# Shaping a minibinder against GTP cyclohydrolase 1

A phenylalanine projects from a helix of GTP cyclohydrolase 1 from Saccharolobus islandicus, and the starting minibinder gathers nonpolar side chains around it. Nothing here is measured: every structure and outcome is a computed prediction.

The target sequence: MQKTELDDQKLVEEIARRIREILELLGENPEREGLKETPERVAKALLEMTSGLRTPPPQIKVFSLGEDGEVYEKNQIVLIKDVNFSSLCEHHMLPIIGKIHVAYIVSNSGKVAGFSKIIRIVNYYSSRLQIQERLVEQIADAIMNSEIKPKGVMVIGNAIHMCSYVRGVKDKEAKLVSVAYRGLFKTNRALQNHVFRLLDNANKVNLL

The starting binder: GEKELKEEIKEVALKVLEAMMEKENYEVKDPFSLIFAVLADPDSEDNYAVVEIKLEPGEVDVYVYLNGDEVSLEEIIESLKKLLKILENYN

Structure prediction before any mutation:
């Protein structure tokens, strides 16, 4: 359900009031020049980063690779690689920042998604208070149950949690990797390994 | 030859991308890759063909590579051409 502009303005005002109170409790002066606009900016940012709590999921538009209903005897994988995402960890409301990769196996009917719809699904489920493991599972379910009707889905999240970054050892930043498997990816290791090979492209190594 | 086919795949892939971006009304803000891979055998890691379209704001690169002789680049380009035709006719 999509909120109206009036509802958003009321939420901004209510959140901003609480942020001002938090600033005071932290020992700041919310009336100082650098902080006068901060409560409203924080409120708007929080509402943006949690918009997936208040809006319906995006619809996945599909296109056919084979218009005659041809049977594909070879597995065809579509991979959307290196999708930037950020989310809020539900434990501390601090950011999770990283990459999500989405792979699916095209069904015999040859349906593929518009790539922007996959990115929008990633962003939709990221725009919530999250646990990284749940995030990748929700994305995998959304794609598995879509009009793509894939033979399998594999979603990989590789991210840094800011609570570990700002509160832990900074010089040894370990990324947290989470993987969700559906359909053929659950039981077929050769398919899993192929996706990992596509992610580990020697020409384009992503170290973040 | 294979070199000529790889160049044709790159050209078709760019057209598919442009058509998809127009139909989806999408603007690239962060880099990502769209990868199409065909495998000869779901139980084997051998014999595959790959087209990778890497998108950045204002820049697109296409990479085409093949391993083995049981999967052909013709299979990928045929699928891409069918997709392009559908996208060109989509209202």
């Amino acid at each position: 359900m999509q909120k109206t502009e009036l509802d958003d303005q009321k939420l901004v005002e209510e959140i901003a009031r609480r942020i001002r109170e938090i600033l005071e409790l932290l020992g700041e002066n919310p009336e100082r020049e650098g902080l006068k606009e901060t409560p409203e900016r924080v409120a708007k940012a929080l509402l943006e980063m949690t918009s997936g709590l208040r809006t319906p999921p995006p619809q996945i538009k599909v296109f056919s690779l084979g218009e005659d209903g041809e049977v594909y005897e070879k597995n065809q994988i579509v991979l959307i690689k290196d999708v930037n995402f950020s989310s809020l960890c539900e434990h501390h409301m601090l950011p999770i920042i990283g990459k999500i990769h989405v792979a699916y196996i095209v069904s015999n009917s040859g349906k593929v998604a518009g790539f922007s719809k996959i990115i929008r699904i990633v962003n939709y489920y990221s725009s919530r208070l999250q646990i990284q493991e749940r995030l990748v599972e929700q994305i995998a379910d959304a794609i598995m149950n879509s009009e793509i009707k894939p033979k399998g889905v594999m979603v990989i999240g590789n991210a840094i949690h800011m609570c570990s970054y700002v509160r832990g050892v900074k010089d040894k930043e370990a990324k947290l990797v989470s993987v969700a498997y559906r359909g053929l990816f659950k039981t077929n290791r050769a398919l899993q390994n192929h996706v990992f090979r596509l992610l580990d492209n020697a020409n384009k190594v992503n170290l973040l | 030859g294979e070199k000529e086919l790889k160049e044709e795949i790159k050209e078709v892939a760019l057209k598919v991308l442009e058509a998809m971006m127009e139909k989806e009304n999408y603007e690239v803000k962060d880099p990502f890759s769209l990868i199409f891979a065909v495998l000869a055998d779901p139980d084997s890691e051998d014999n595959y063909a790959v087209v990778e379209i890497k998108l950045e704001p204002g820049e697109v690169d296409v990479y085409v590579y093949l391993n083995g002789d049981e999967v052909s680049l013709e299979e990928i380009i045929e699928s891409l051409k069918k997709l392009l035709k559908i996208l060109e006719n989509y209202n």

That phenylalanine is target F115. Nearby, the binder's first strand pairs, backbone to backbone, with target residues N75 to K81. Each trial alters the incumbent, the best design so far, and its replacements carry forward only if the variant takes over.

## 1. M20L and P42F

Binder M20, in the first helix, rests on target F115, while loop residue P42 touches target N75 and L191 and hydrogen-bonds through its backbone to N188. Does the variant with M20L and P42F at least match the incumbent?

No, it is predicted to fall far short. The binder cannot be placed reliably, so contacts offer no explanation, and neither replacement can be blamed alone.

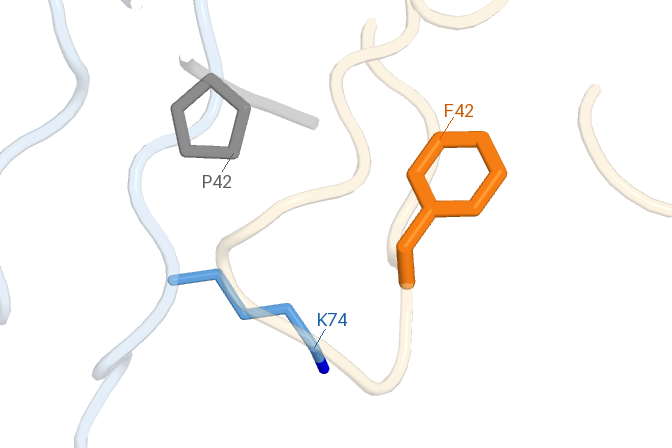
P42F and target K74, with the old binder overlaid on the new pose, the old side chain gray, the new orange and the target blue. Only one of the repeated predictions is pictured each time, with dashes for its possible hydrogen bonds; the description keeps to bonds found in a majority of the models.

## 2. I35Y and K54W

Binder I35 pairs with target L79 and packs against L79, K81 and L198; K54, on the binder's second strand, has no lasting contact. Would I35Y with K54W make the binder better?

Probably not; the prediction is worse. Y35 keeps those contacts and hydrogen-bonds to target N201, while W54 grazes target D82 and N203. Binder L34 leaves target F115, so the added bulk may disturb the strand's seating.

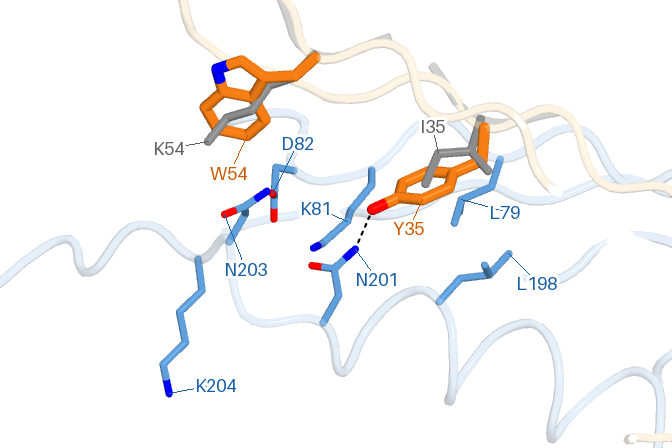
I35Y and K54W with target L79, K81, D82, L198, N201 and N203.

## 3. I35V and Y48P

Binder I35 sits on the pairing strand, and Y48, on the second strand, leans on target H194 and R197. In what direction, if any, would I35V with Y48P move binding?

Predicted binding stays about level. V35 keeps only target L79, and P48 merely brushes the tyrosine's partners. The preserved backbone pairing may matter more than either side chain.

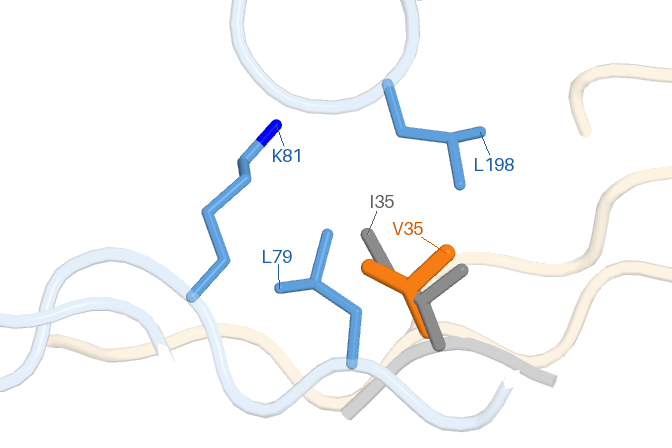
I35V with target L79, K81 and L198.

## 4. P42Q

Binder P42 lies against target N75 and L191, its backbone bonded to N188. Does P42Q give better affinity than the incumbent has?

Yes, predicted affinity is better, and this variant becomes the incumbent. Q42 keeps the backbone bond but gives up the proline's packing. A polar, less constrained residue may suit this loop, though its contacts alone do not explain the gain.

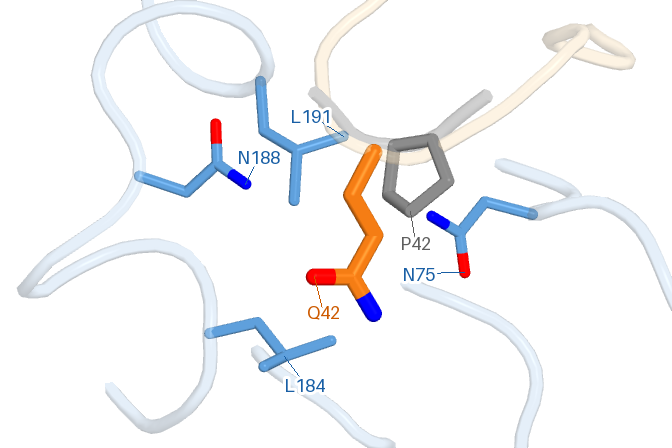
P42Q with target N75, L184, N188 and L191.

## 5. Y48H

Binder Y48 now rests on target H194. Is the Y48H variant at least as good as the incumbent?

Yes, it roughly matches it in prediction, and a tie leaves the incumbent in place. H48 keeps the packing and adds a hydrogen bond to target H194, suggesting that one ring serves about as well as the other.

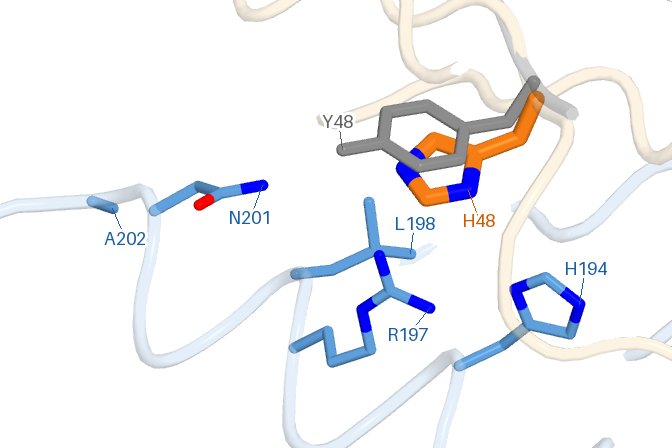
Y48H with target H194, R197 and L198.

## 6. I35V

Binder I35 still reaches target L79, K81 and L198. Would I35V alone improve the binder?

Probably not; the computed result looks unchanged. Valine loses target K81 but keeps L79, L198 and the strand pairing. Both residues are beta-branched and favor strands, which may make them interchangeable here.

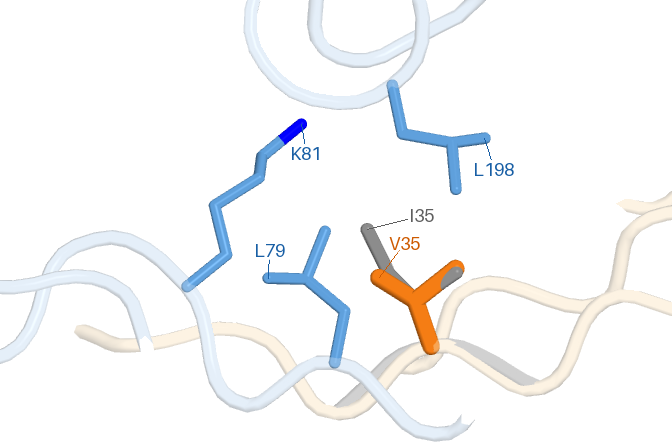
I35V with target L79, K81 and L198.

## 7. S79T

Binder S79, in the second helix, hydrogen-bonds to target Q76. Which way, if any, would S79T move binding?

Neither way; modelled binding stays put. Threonine also carries a hydroxyl and keeps the bond, so its extra methyl apparently adds little.

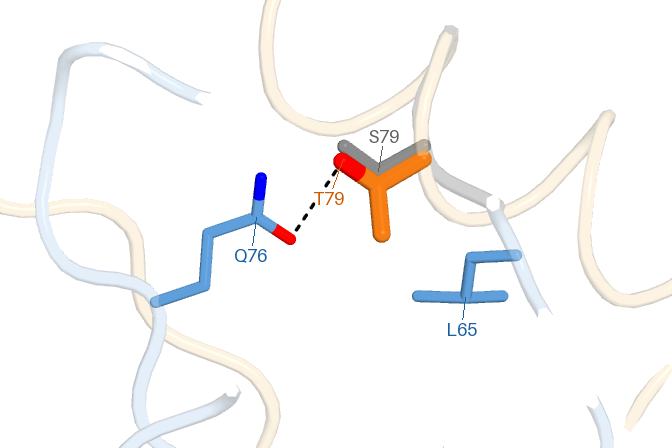
S79T with target L65 and Q76.

## 8. Y90S

Y90, near the binder's C-terminus, lies against target K61. Does Y90S offer better affinity than the incumbent?

Yes, slightly better predicted affinity, making this the incumbent. S90 touches target F63 and hydrogen-bonds to the backbone of target S64. A small polar residue plausibly lets the tail settle closer.

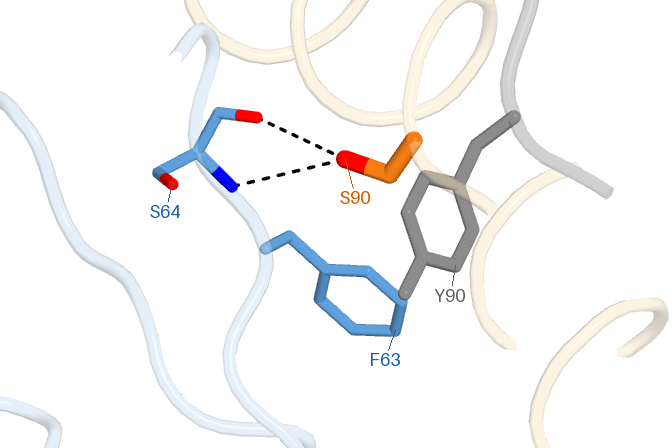
Y90S with target F63 and S64, the old binder overlaid on the new pose.

## 9. A37V and K82Y

Binder A37 pairs with target I77; K82, in the second helix, touches target Y72 and bonds to the backbone of V71. Does the variant with A37V and K82Y meet the incumbent's standard?

Yes, it is predicted to match it, without displacing it. V37 adds packing on target I77, and Y82 engages target L65, E70 and Y72. Binder E45 loses its salt bridge to target R197, so gains and losses may cancel.

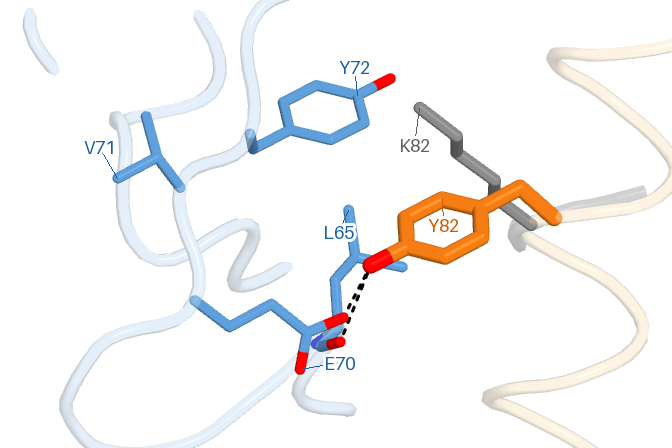
K82Y with target L65, E70, V71 and Y72.

## 10. N67E

Binder N67, on the third strand, makes no consistent contact with the target. Would N67E make a better binder?

Probably not; it looks worse in prediction. E67 only skims target R197 and N203, forming no salt bridge. Binder E24 loses its packing on target F115, but the contacts give no clear cause.

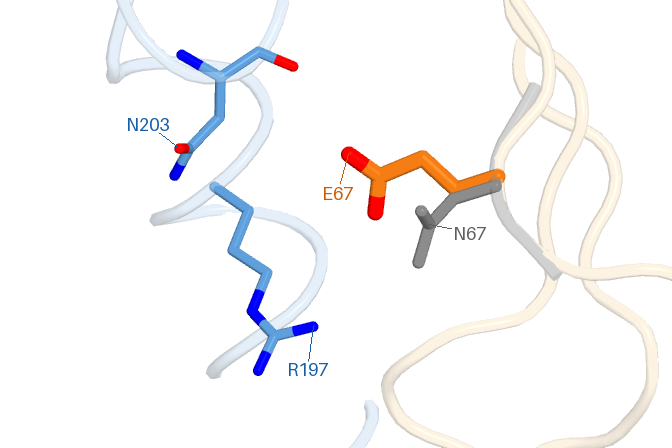
N67E with target R197 and N203.

## 11. Y48L

The ring of binder Y48 sits against target H194. In what direction would Y48L shift binding?

Expected binding holds steady, and the incumbent stays. L48 touches target H194 and L198, suggesting that this position does not require an aromatic ring.

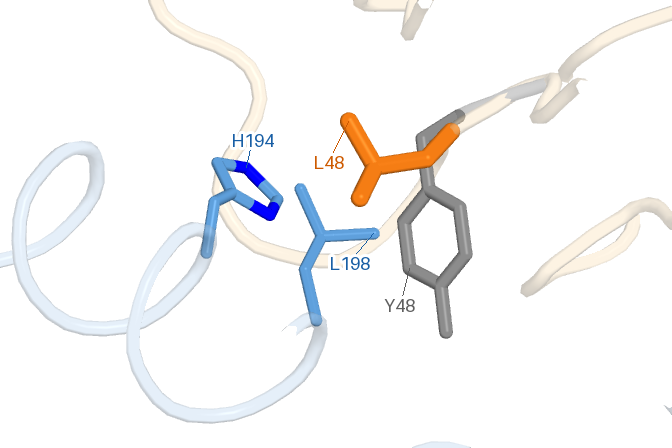
Y48L with target H194 and L198.

## 12. S44M

Binder S44, in the loop after the pairing strand, hardly reaches target A190. Does S44M raise affinity above the incumbent's?

No, computed affinity is about equal. M44 settles on target A190 and L191, but binder Q42 and D43 lose their hydrogen bonds to target N188, perhaps an even trade.

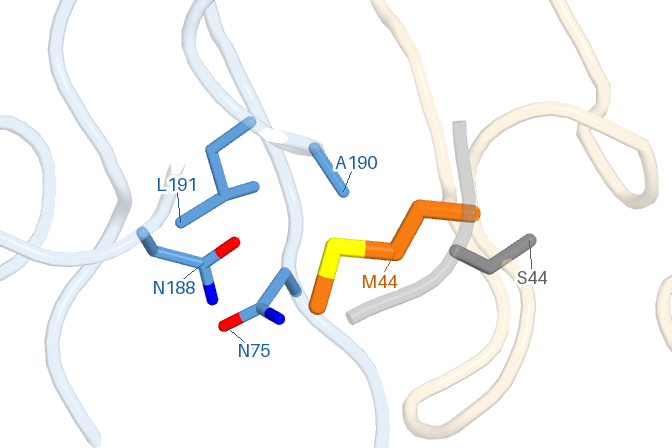
S44M with target N188, A190 and L191.

## 13. S33W and I86Y

Binder S33 pairs with target K81, and I86, in the second helix, contacts target F63, S64, L65 and G110. Does the variant with S33W and I86Y clear the incumbent's bar?

Yes, it is predicted to surpass it slightly, and it takes over. W33 keeps the pairing and lies across target K81 and D82, while Y86 retains target F63 and S64. The broad indole may add useful surface, though this trial cannot apportion credit.

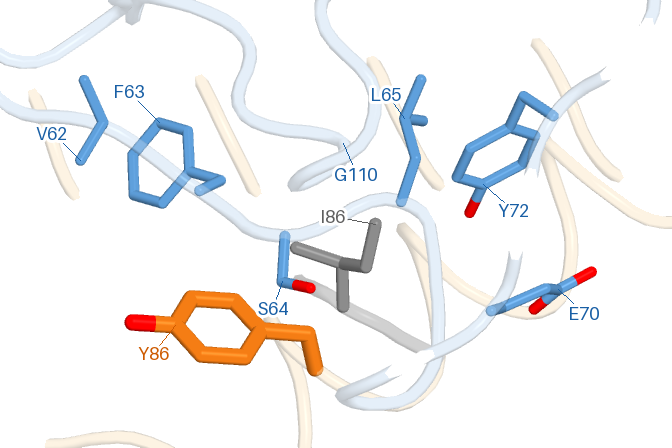
I86Y with target F63, S64, L65 and G110.

## 14. Y86N

Binder Y86 rests on target F63 and S64. Would Y86N be an improvement?

Probably not; the prediction looks unchanged, so Y86 stays. N86 leaves target F63 but still touches S64 and bonds to its backbone. A polar contact may compensate for the lost ring.

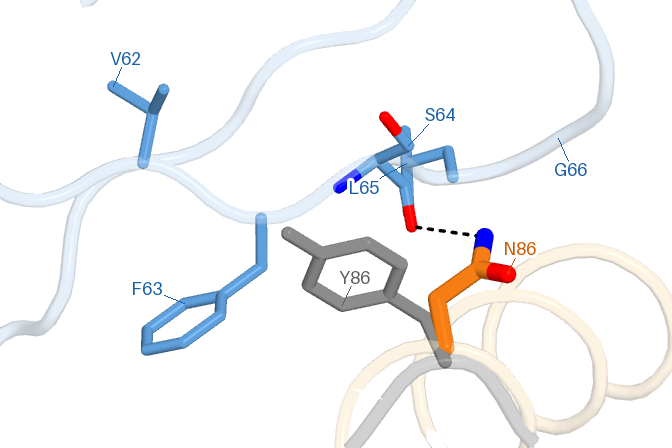
Y86N with target F63, S64 and L65.

## 15. Q42M

Binder Q42 now bonds to target N188 through both backbone and side chain, and touches L191. Which way would Q42M move binding?

Sharply downward, the prediction says. M42 packs against target N75 and L191 but makes neither bond. With the proline and phenylalanine variants in mind, this suggests that nonpolar packing here is a poor substitute for glutamine's amide.

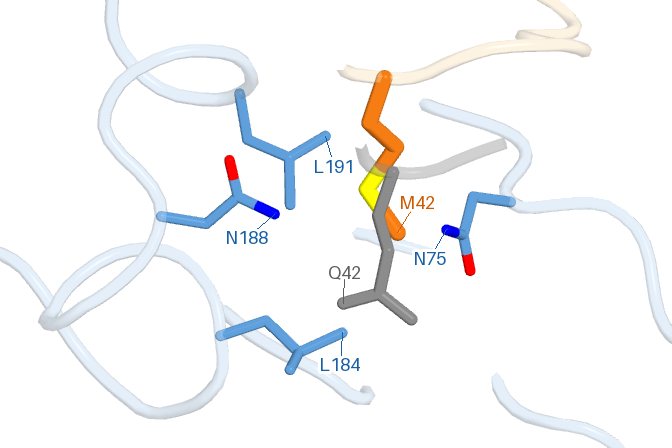
Q42M with target N75, L184, N188 and L191.

## What the predictions favor

The best design carries S33W, P42Q, I86Y and Y90S. It is predicted to be far better than the start, and its interface is modelled with confidence.

Its sequence: GEKELKEEIKEVALKVLEAMMEKENYEVKDPFWLIFAVLADQDSEDNYAVVEIKLEPGEVDVYVYLNGDEVSLEEIIESLKKLLKYLENSN

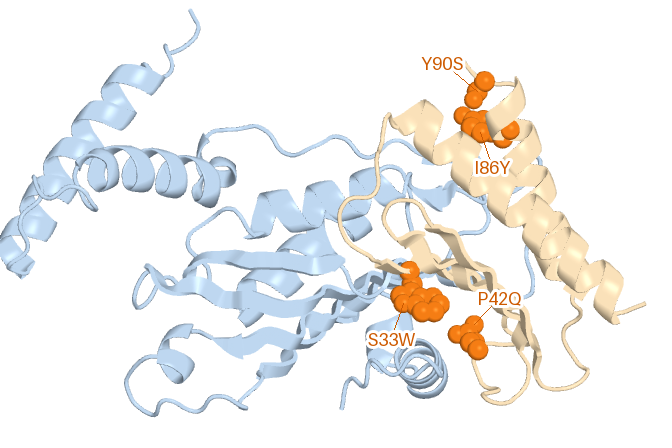
The final complex, with the target pale blue, the binder pale orange and side chains that differ from the start as orange spheres.

The favored design surrounds target F115 with binder L17, M20, M21, Y26, F32 and L34, while binder E24 hydrogen-bonds to target S116. Binder positions 33, 35, 37 and 39 supply the strand pairing, and binder E45 and E75 form salt bridges with target R197 and K74, respectively. Most of these positions are never varied, so their importance is inferred from the structure.

The clearest preference is for glutamine at binder position 42, beside target N188. The predictions lean slightly toward a small polar serine at 90, and toward W33 with Y86, although asparagine serves about as well at 86. They accept isoleucine or valine at 35, serine or threonine at 79, and varied side chains at 48.

They disfavor methionine at 42, glutamate at 67, and the pairs M20L with P42F and I35Y with K54W. Extra packing alone is no assurance of better predicted binding, especially when polar contacts are lost in exchange.